Nanobody variants against an ArsR-type helix-turn-helix protein

A tyrosine juts from a helix of the target, an HTH arsR-type domain-containing protein from Pseudomonadota, one turn away from an aspartate. The site also takes in the end of another helix, short loops and a pair of strands. All structures and binding effects described here are computed, not measured.

The target sequence: MRSSNETSRDQPEEAAAPSDLLHDLRPHAALAVRLLKAMAHEERLLILCRLLAGECSAGELARDSALSQSAFSQHLTVLRGEGLVTSRKEAQTVFYSLARPDVADILYVLKRSCGA

The starting nanobody, which is the first lead: EVQLVESGGGLVQPGGSLRLSCAASGFNIGSYNFIGWVRRAPGKGEELVARILPGFDFTYYADSVKGRFTISADISKNTAYLQMNSLRVEDTAVYYCARNRIGDDPNRANVIWGQGTLVTVSS

The two are predicted to dock like this:
């Protein structure tokens, strides 16, 4: 009751002085760049595209790659460390899946933009 | 309550066709949900047959069904479909619809399953 009424009476977005708007936007740009850098490699994009079809074992992902096992594994490490993929174990097998819905949105736009 | 209800199974001769439906309730299939079909034949393990991310044009097919099966989704009806053509005796199985969401904990306990629909391909 009180909280819903208070939300309807929020002050207009008080613009910080105009000089502060760029300062407020910079952290969003830095986060966006970090996300884009994590995606910016052919092998990492291919891994992410495969995961748009659902979870996939590490072995299946590696089988489709021309890279050495160690180079391929480093790409998975980057994707996991940046929070773009997550993993689970089932017995001796590690399965990867997408961790973020926005990655699906970005890949969809890239597919349309690049003629895929 | 989140539920998946399969329908469309039955008996069909080799070379025939069937269309399976998976009607979802309690969630919107267009909201970052993988919807898929898993089959289990007697004495066999599970095989992921097909999967779709509705609203995004991304699909998966097992090699055993590529070119014969087509998965699709109609978000306005909150339903996914599996069109099965050129059916073979080896396609005989119980077909389960399954759902998981992007970003959910990757524990298989977070997968929502339907009750299954039997497909029998026999002369």
């Amino acid at each position: 009751m009180r909280s819903s009424n208070e939300t309807s009476r929020d002050q207009p977005e008080e613009a910080a002085a105009p000089s502060d708007l760029l300062h407020d936007l910079r952290p969003h740009a830095a986060l966006a760049v970090r996300l884009l850098k994590a995606m910016a490699h052919e092998e990492r994009l291919l891994i992410l595209c495969r995961l748009l079809a659902g979870e996939c074992s590490a072995g299946e992902l590696a089988r489709d790659s021309a890279l050495s096992q160690s180079a391929f594994s480093q790409h998975l490490t980057v994707l996991r460390g940046e929070g773009l993929v997550t993993s689970r174990k089932e017995a001796q097998t590690v399965f990867y899946s997408l961790a973020r819905p926005d990655v699906a949105d970005i890949l969809y736009v890239l597919k349309r933009s690049c003629g895929a | 309550e989140v539920q998946l209800v399969e329908s469309g199974g039955g008996l069909v001769q080799p070379g025939g066709s069937l269309r399976l439906s998976c009607a979802a309730s309690g969630f919107n299939i267009g909201s970052y949900n993988f919807i898929g079909w898993v089959r289990r034949a007697p004495g066999k393990g599970e095989e992921l047959v097909a999967r779709i991310l509705p609203g995004f044009d991304f699909t998966y097919y097992a090699d055993s069904v590529k070119g014969r099966f087509t998965i699709s989704a109609d978000i306005s009806k909150n339903t996914a479909y599996l069109q099965m053509n050129s059916l073979r005796v080896e396609d005989t199985a119980v077909y389960y619809c399954a759902r998981n969401r992007i970003g959910d904990d990757p524990n298989r306990a977070n997968v929502i399953w339907g009750q299954g629909t039997l497909v029998t391909v026999s002369s």

Residues are numbered sequentially along each chain, not by an antibody scheme.

The binder's Tyr32, in CDR1, rests against the target's Pro101 and Asp105 and hydrogen-bonds to the aspartate. What does Tyr32Asn do to the interaction? It is predicted to loosen it greatly. No reliable binding pose emerges, probably because asparagine is too short to replace the ring and its hydroxyl.

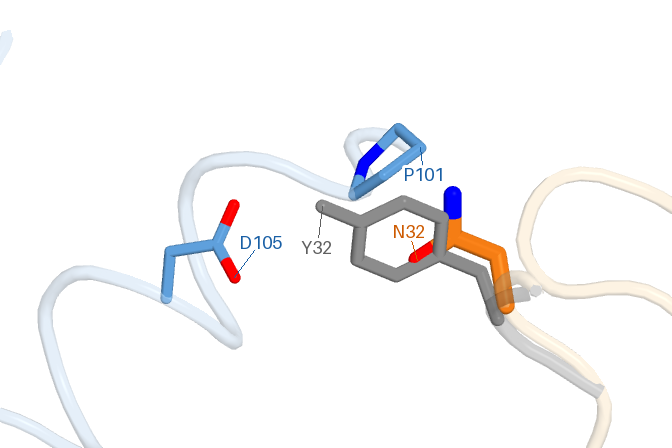
Tyr32Asn laid onto the lead's pose, with the old side chain gray, the new one orange, and the target's Pro101 and Asp105 blue. Only one of the repeated predictions is pictured each time, with dashes for its possible hydrogen bonds; a bond that most other predictions lack is treated as absent in the text.

The binder's Arg51, in CDR2, lies against the target's Ala53 and Gly54, where a helix ends. Where does the Arg51Thr variant stand relative to the current lead? Far behind in predicted binding. Its placement is uncertain, and a short, branched threonine presumably cannot span the gap that arginine crosses.

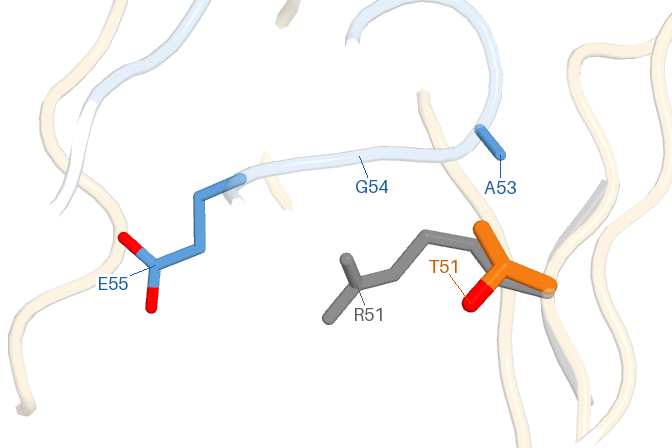
Arg51Thr laid onto the lead's pose, with the target's Ala53, Gly54 and Glu55.

The binder's Pro106, in CDR3, touches Thr86 and Arg88 on a target strand. True or false: with Pro106Ile, the nanobody no longer binds as well as the current lead? True, it is predicted to bind less well. The complex cannot be modelled with confidence, but proline may hold the loop in a shape that suits the strand.

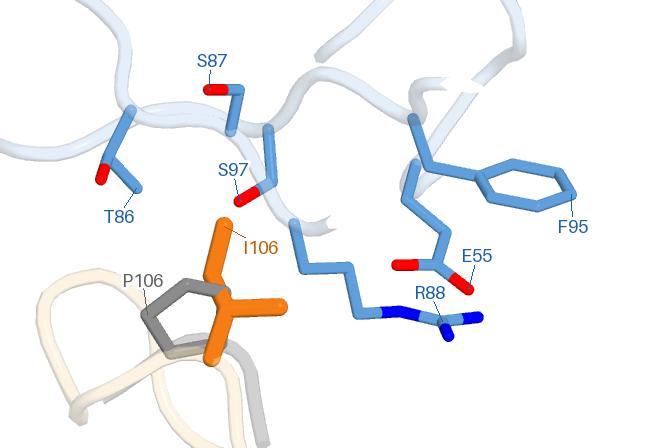
Pro106Ile, with target residues including Thr86, Ser87 and Arg88.

The binder's Phe56, in CDR2, sits against Ala104, Asp105 and Tyr108 on a target helix. How does Phe56Trp affect the interaction? It loosens the modelled interaction sharply. No dependable pose is found, and the larger indole may not fit where the phenyl ring does.

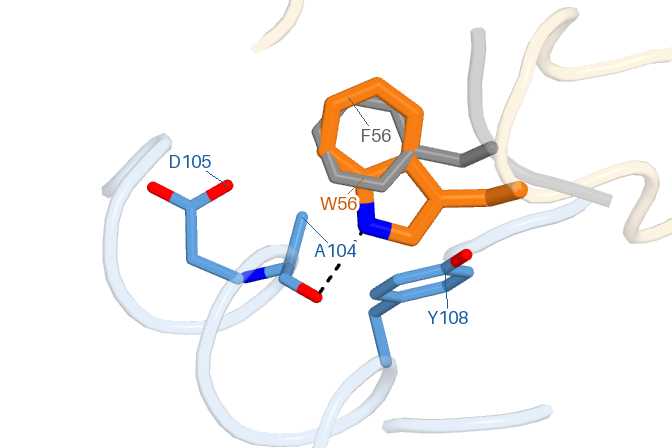
Phe56Trp, with the target's Ala104, Asp105 and Tyr108.

Phe56Leu replaces the same ring, beside the target's Tyr108, with a smaller hydrophobic group. Where does this variant rank against the current lead? Its computed binding falls far behind. With no trustworthy pose to inspect, one inference is that this helix face needs a flat ring as well as hydrophobicity.

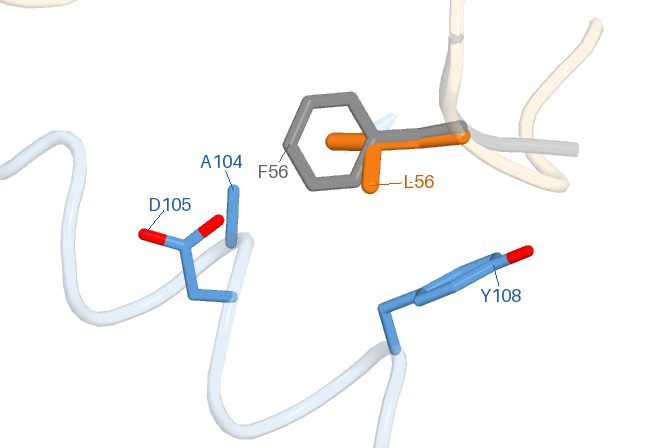
Phe56Leu overlaid on the lead's pose, with the target's Ala104, Asp105 and Tyr108.

Arg51Gln puts a neutral amide in place of the binder arginine that meets the target's Ala53 and Gly54. Is it true that this variant binds less well than the current lead? Yes, much less well in the prediction. Its contacts are unresolved, but glutamine's polarity seems no substitute for arginine's length or charge.

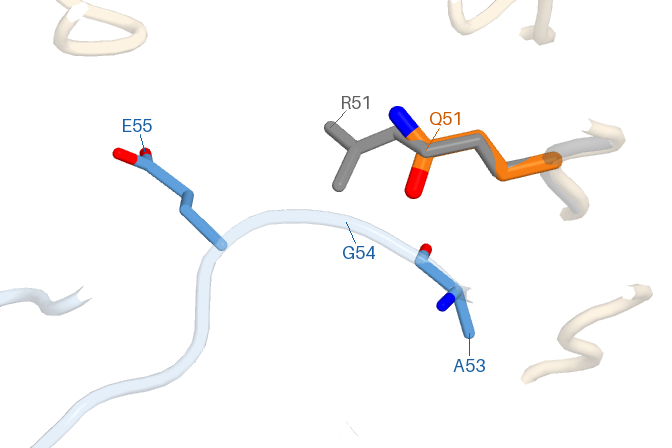
Arg51Gln overlaid on the lead's pose, with the target's Ala53, Gly54 and Glu55.

Phe56Ser puts a small polar side chain where the binder's ring covers the target's Ala104, Asp105 and Tyr108. What happens to the interaction? It is expected to weaken severely. The nanobody finds no convincing placement, plausibly because serine supplies almost none of the ring's nonpolar surface.

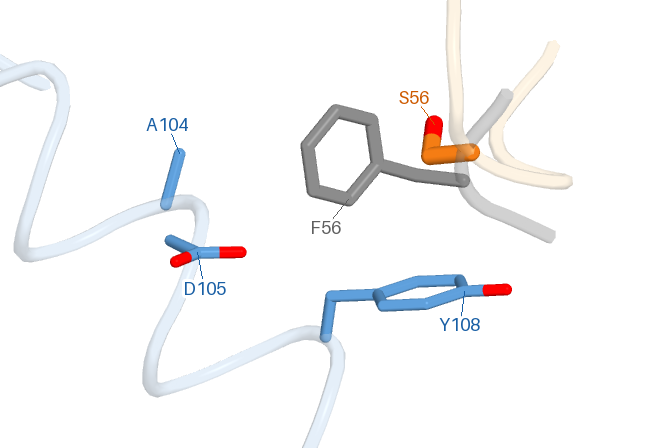
Phe56Ser, with the target's Ala104, Asp105 and Tyr108.

Tyr32Arg brings a positive charge to the binder position that contacts the target's Pro101 and acidic Asp105. How does this variant compare with the current lead? It trails by a wide margin in predicted binding. The pose is too uncertain to show a salt bridge, and opposite charge apparently cannot make up for the fit of tyrosine.

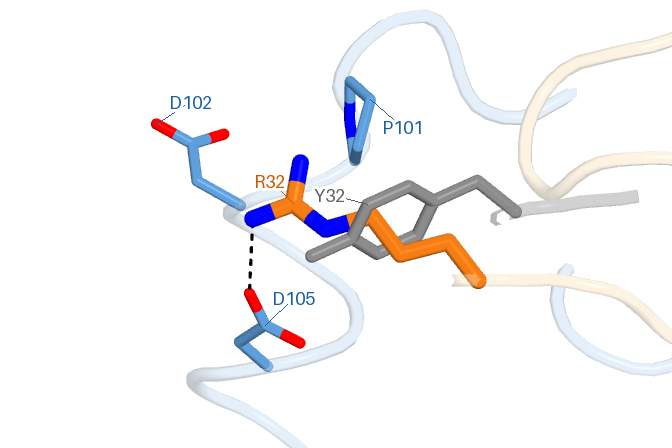
Tyr32Arg, with the target's Pro101, Asp102 and Asp105.

Tyr32Phe keeps the binder ring that lies on the target's Pro101 and removes the hydroxyl that bonds to Asp105. True or false: binding falls below that of the current lead? True, and the computed drop is large. No firm pose remains, and since only the hydroxyl differs, its hydrogen bond is probably central to the interface.

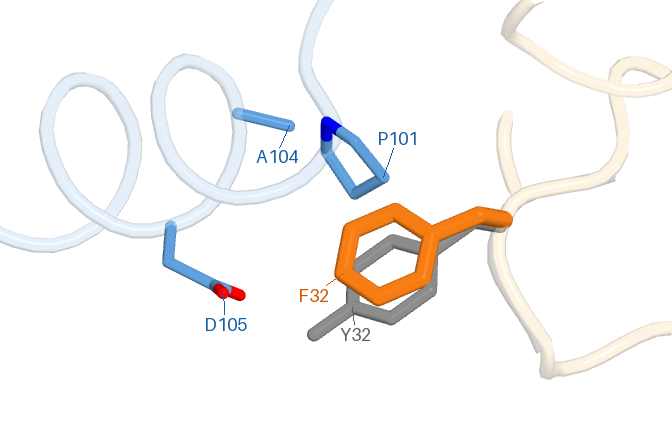
Tyr32Phe laid onto the lead's pose, with the target's Pro101, Ala104 and Asp105.

Arg51Trp sets a broad aromatic group where the binder's arginine touches the target's Ala53 and Gly54. What does this mutation do to the interaction? The prediction is a much looser one. New contacts cannot be assigned, though a rigid indole may be unable to follow arginine's path to the helix end.

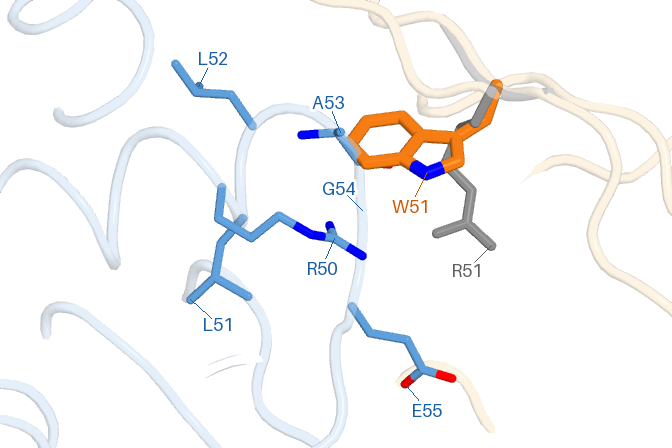
Arg51Trp laid onto the lead's pose, with target residues Arg50 through Glu55.

Arg51Tyr offers the same target residues, Ala53 and Gly54, a ring tipped with a hydrogen-bond donor. Where does this variant stand against the current lead? Far behind in modelled binding, and without a credible pose. The position seems to depend on arginine's combination of reach, flexibility and a charged tip.

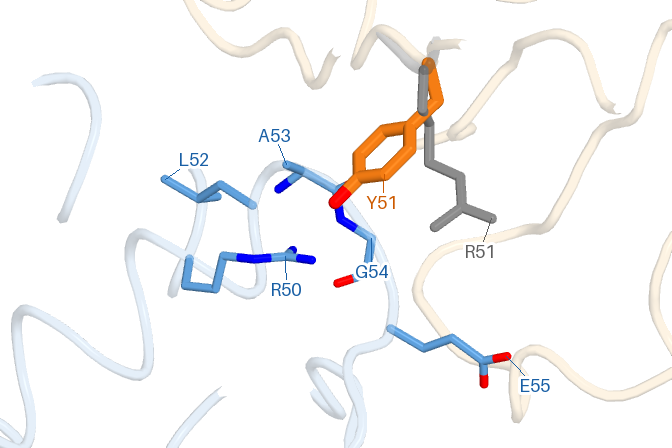
Arg51Tyr overlaid on the lead's pose, with target residues including Ala53, Gly54 and Glu55.

The binder's Phe34, in CDR1, presses against the target's Leu52, Ala53 and Gly54. True or false: with Phe34Tyr, the nanobody binds less well than the current lead? False, it is predicted to bind better, and the mutation is carried forward. Tyr34 stays against the target's Leu52 and Gly54 and hydrogen-bonds to the backbone of Leu51 and Leu52. Carbonyls in a helix's last turn often lack partners, which likely explains the value of the added hydroxyl.

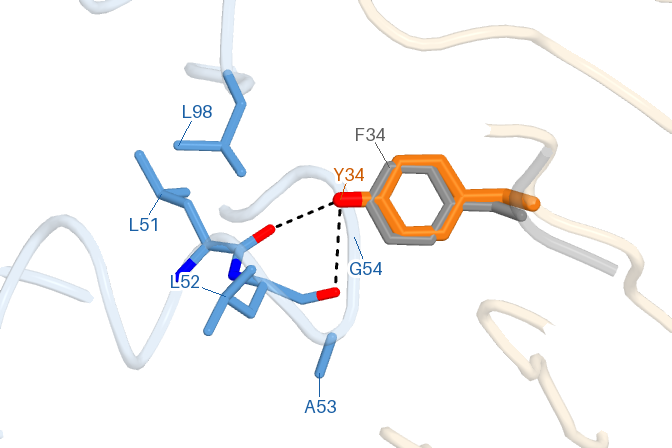
Phe34Tyr, with the target's Leu51 through Gly54 and Leu98.

In the lead that now carries Tyr34, Tyr32Leu puts an aliphatic side chain in place of the tyrosine touching the target's Pro101 and Asp105. How does the interaction respond? It loosens drastically in the computation. No pose can be trusted, consistent with leucine's inability to hydrogen-bond to the aspartate.

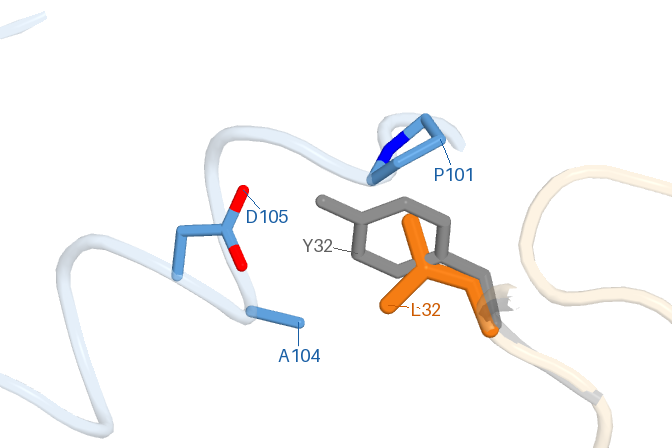
Tyr32Leu laid onto the lead's pose, with the target's Pro101, Ala104 and Asp105.

The binder's Phe58, in CDR2, contacts the target's Leu52, Tyr108 and Lys111. Where does the Phe58Ile variant stand relative to the current lead? Ahead in predicted binding, so it becomes the lead. Ile58 nestles against the target's Leu52 and Ala53 and gives up Tyr108 and Lys111. A compact, branched side chain may fit this nonpolar patch more snugly than a ring.

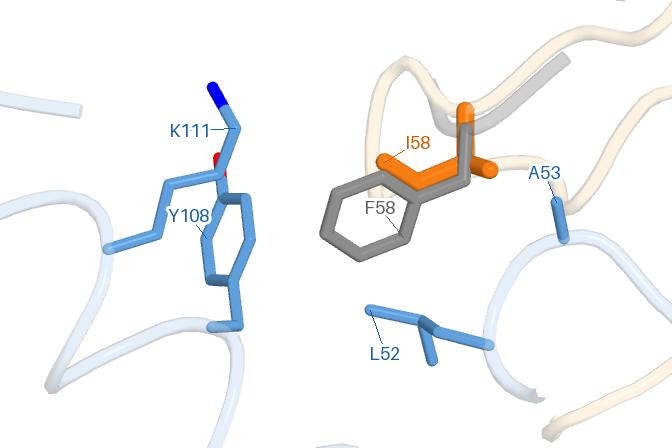
Phe58Ile, with the target's Leu52, Ala53, Tyr108 and Lys111.

Tyr34His exchanges the binder tyrosine that bonds to the target's Leu51 and Leu52 backbone for a smaller polar ring. Is it true that binding suffers? No, it is predicted to be about the same, and the current lead keeps Tyr34. His34 hydrogen-bonds to the backbone of the target's Leu52 and Gly54 and lies against Ala53 and Gly54. Either ring seems to serve because both can engage the backbone.

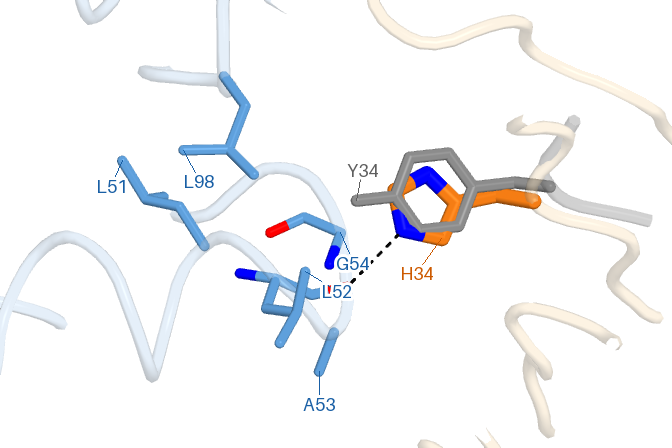
Tyr34His, with the target's Leu51 through Gly54 and Leu98.

The binder's Gly55, in CDR2, only grazes the target's Tyr108. What does Gly55Lys do to the interaction? It tightens the predicted interaction, and the mutation is kept. Lys55 makes just a glancing contact with the target's Asp105. Charge attraction may help, but the contacts do not explain the gain.

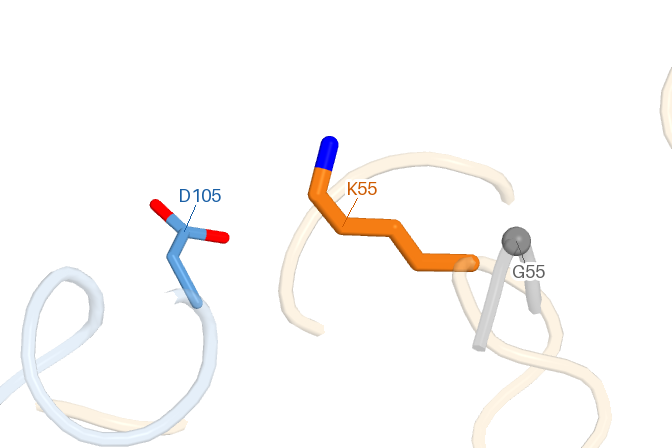
Gly55Lys, with the target's Asp105.

The best design overall combines Phe34Tyr, Phe58Ile and Gly55Lys. It is predicted to bind far better than the starting nanobody, and its interface is modelled with confidence.

Its sequence: EVQLVESGGGLVQPGGSLRLSCAASGFNIGSYNYIGWVRRAPGKGEELVARILPKFDITYYADSVKGRFTISADISKNTAYLQMNSLRVEDTAVYYCARNRIGDDPNRANVIWGQGTLVTVSS

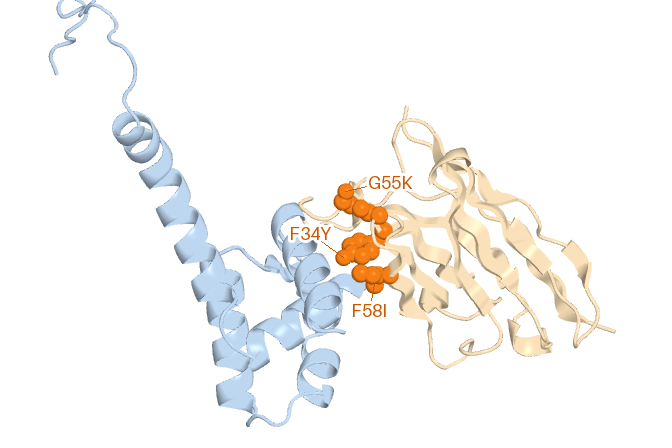
The whole final complex, with the target pale blue, the binder pale orange, and the side chains that differ from the start as orange spheres.

What does this target want from a binder? Along the helix bearing its Pro101, Asp105 and Tyr108, the predictions favor tyrosine at binder position 32, with a hydroxyl for the aspartate, and phenylalanine at 56, where both larger and smaller replacements fare badly. They also prefer lysine to glycine at 55, for reasons that remain unclear.

Around the target's Leu51 to Gly54, the predictions favor backbone hydrogen bonds combined with close packing. That means tyrosine or histidine at binder position 34, a compact hydrophobic isoleucine at 58, and arginine at 51, which in the final model bonds to the backbone of the target's Ala53.

In CDR3 they favor proline over isoleucine at 106, against the target's strand. The binder's Ile102 covers the target's Leu98, Arg100 and Pro101, and its Arg108 lies near the like-charged target Arg88, but neither position is tested. The changes to avoid most, by these predictions, are removing the hydroxyl at binder position 32, resizing the side chain at 56, and trading the arginine at 51 for a shorter or aromatic residue.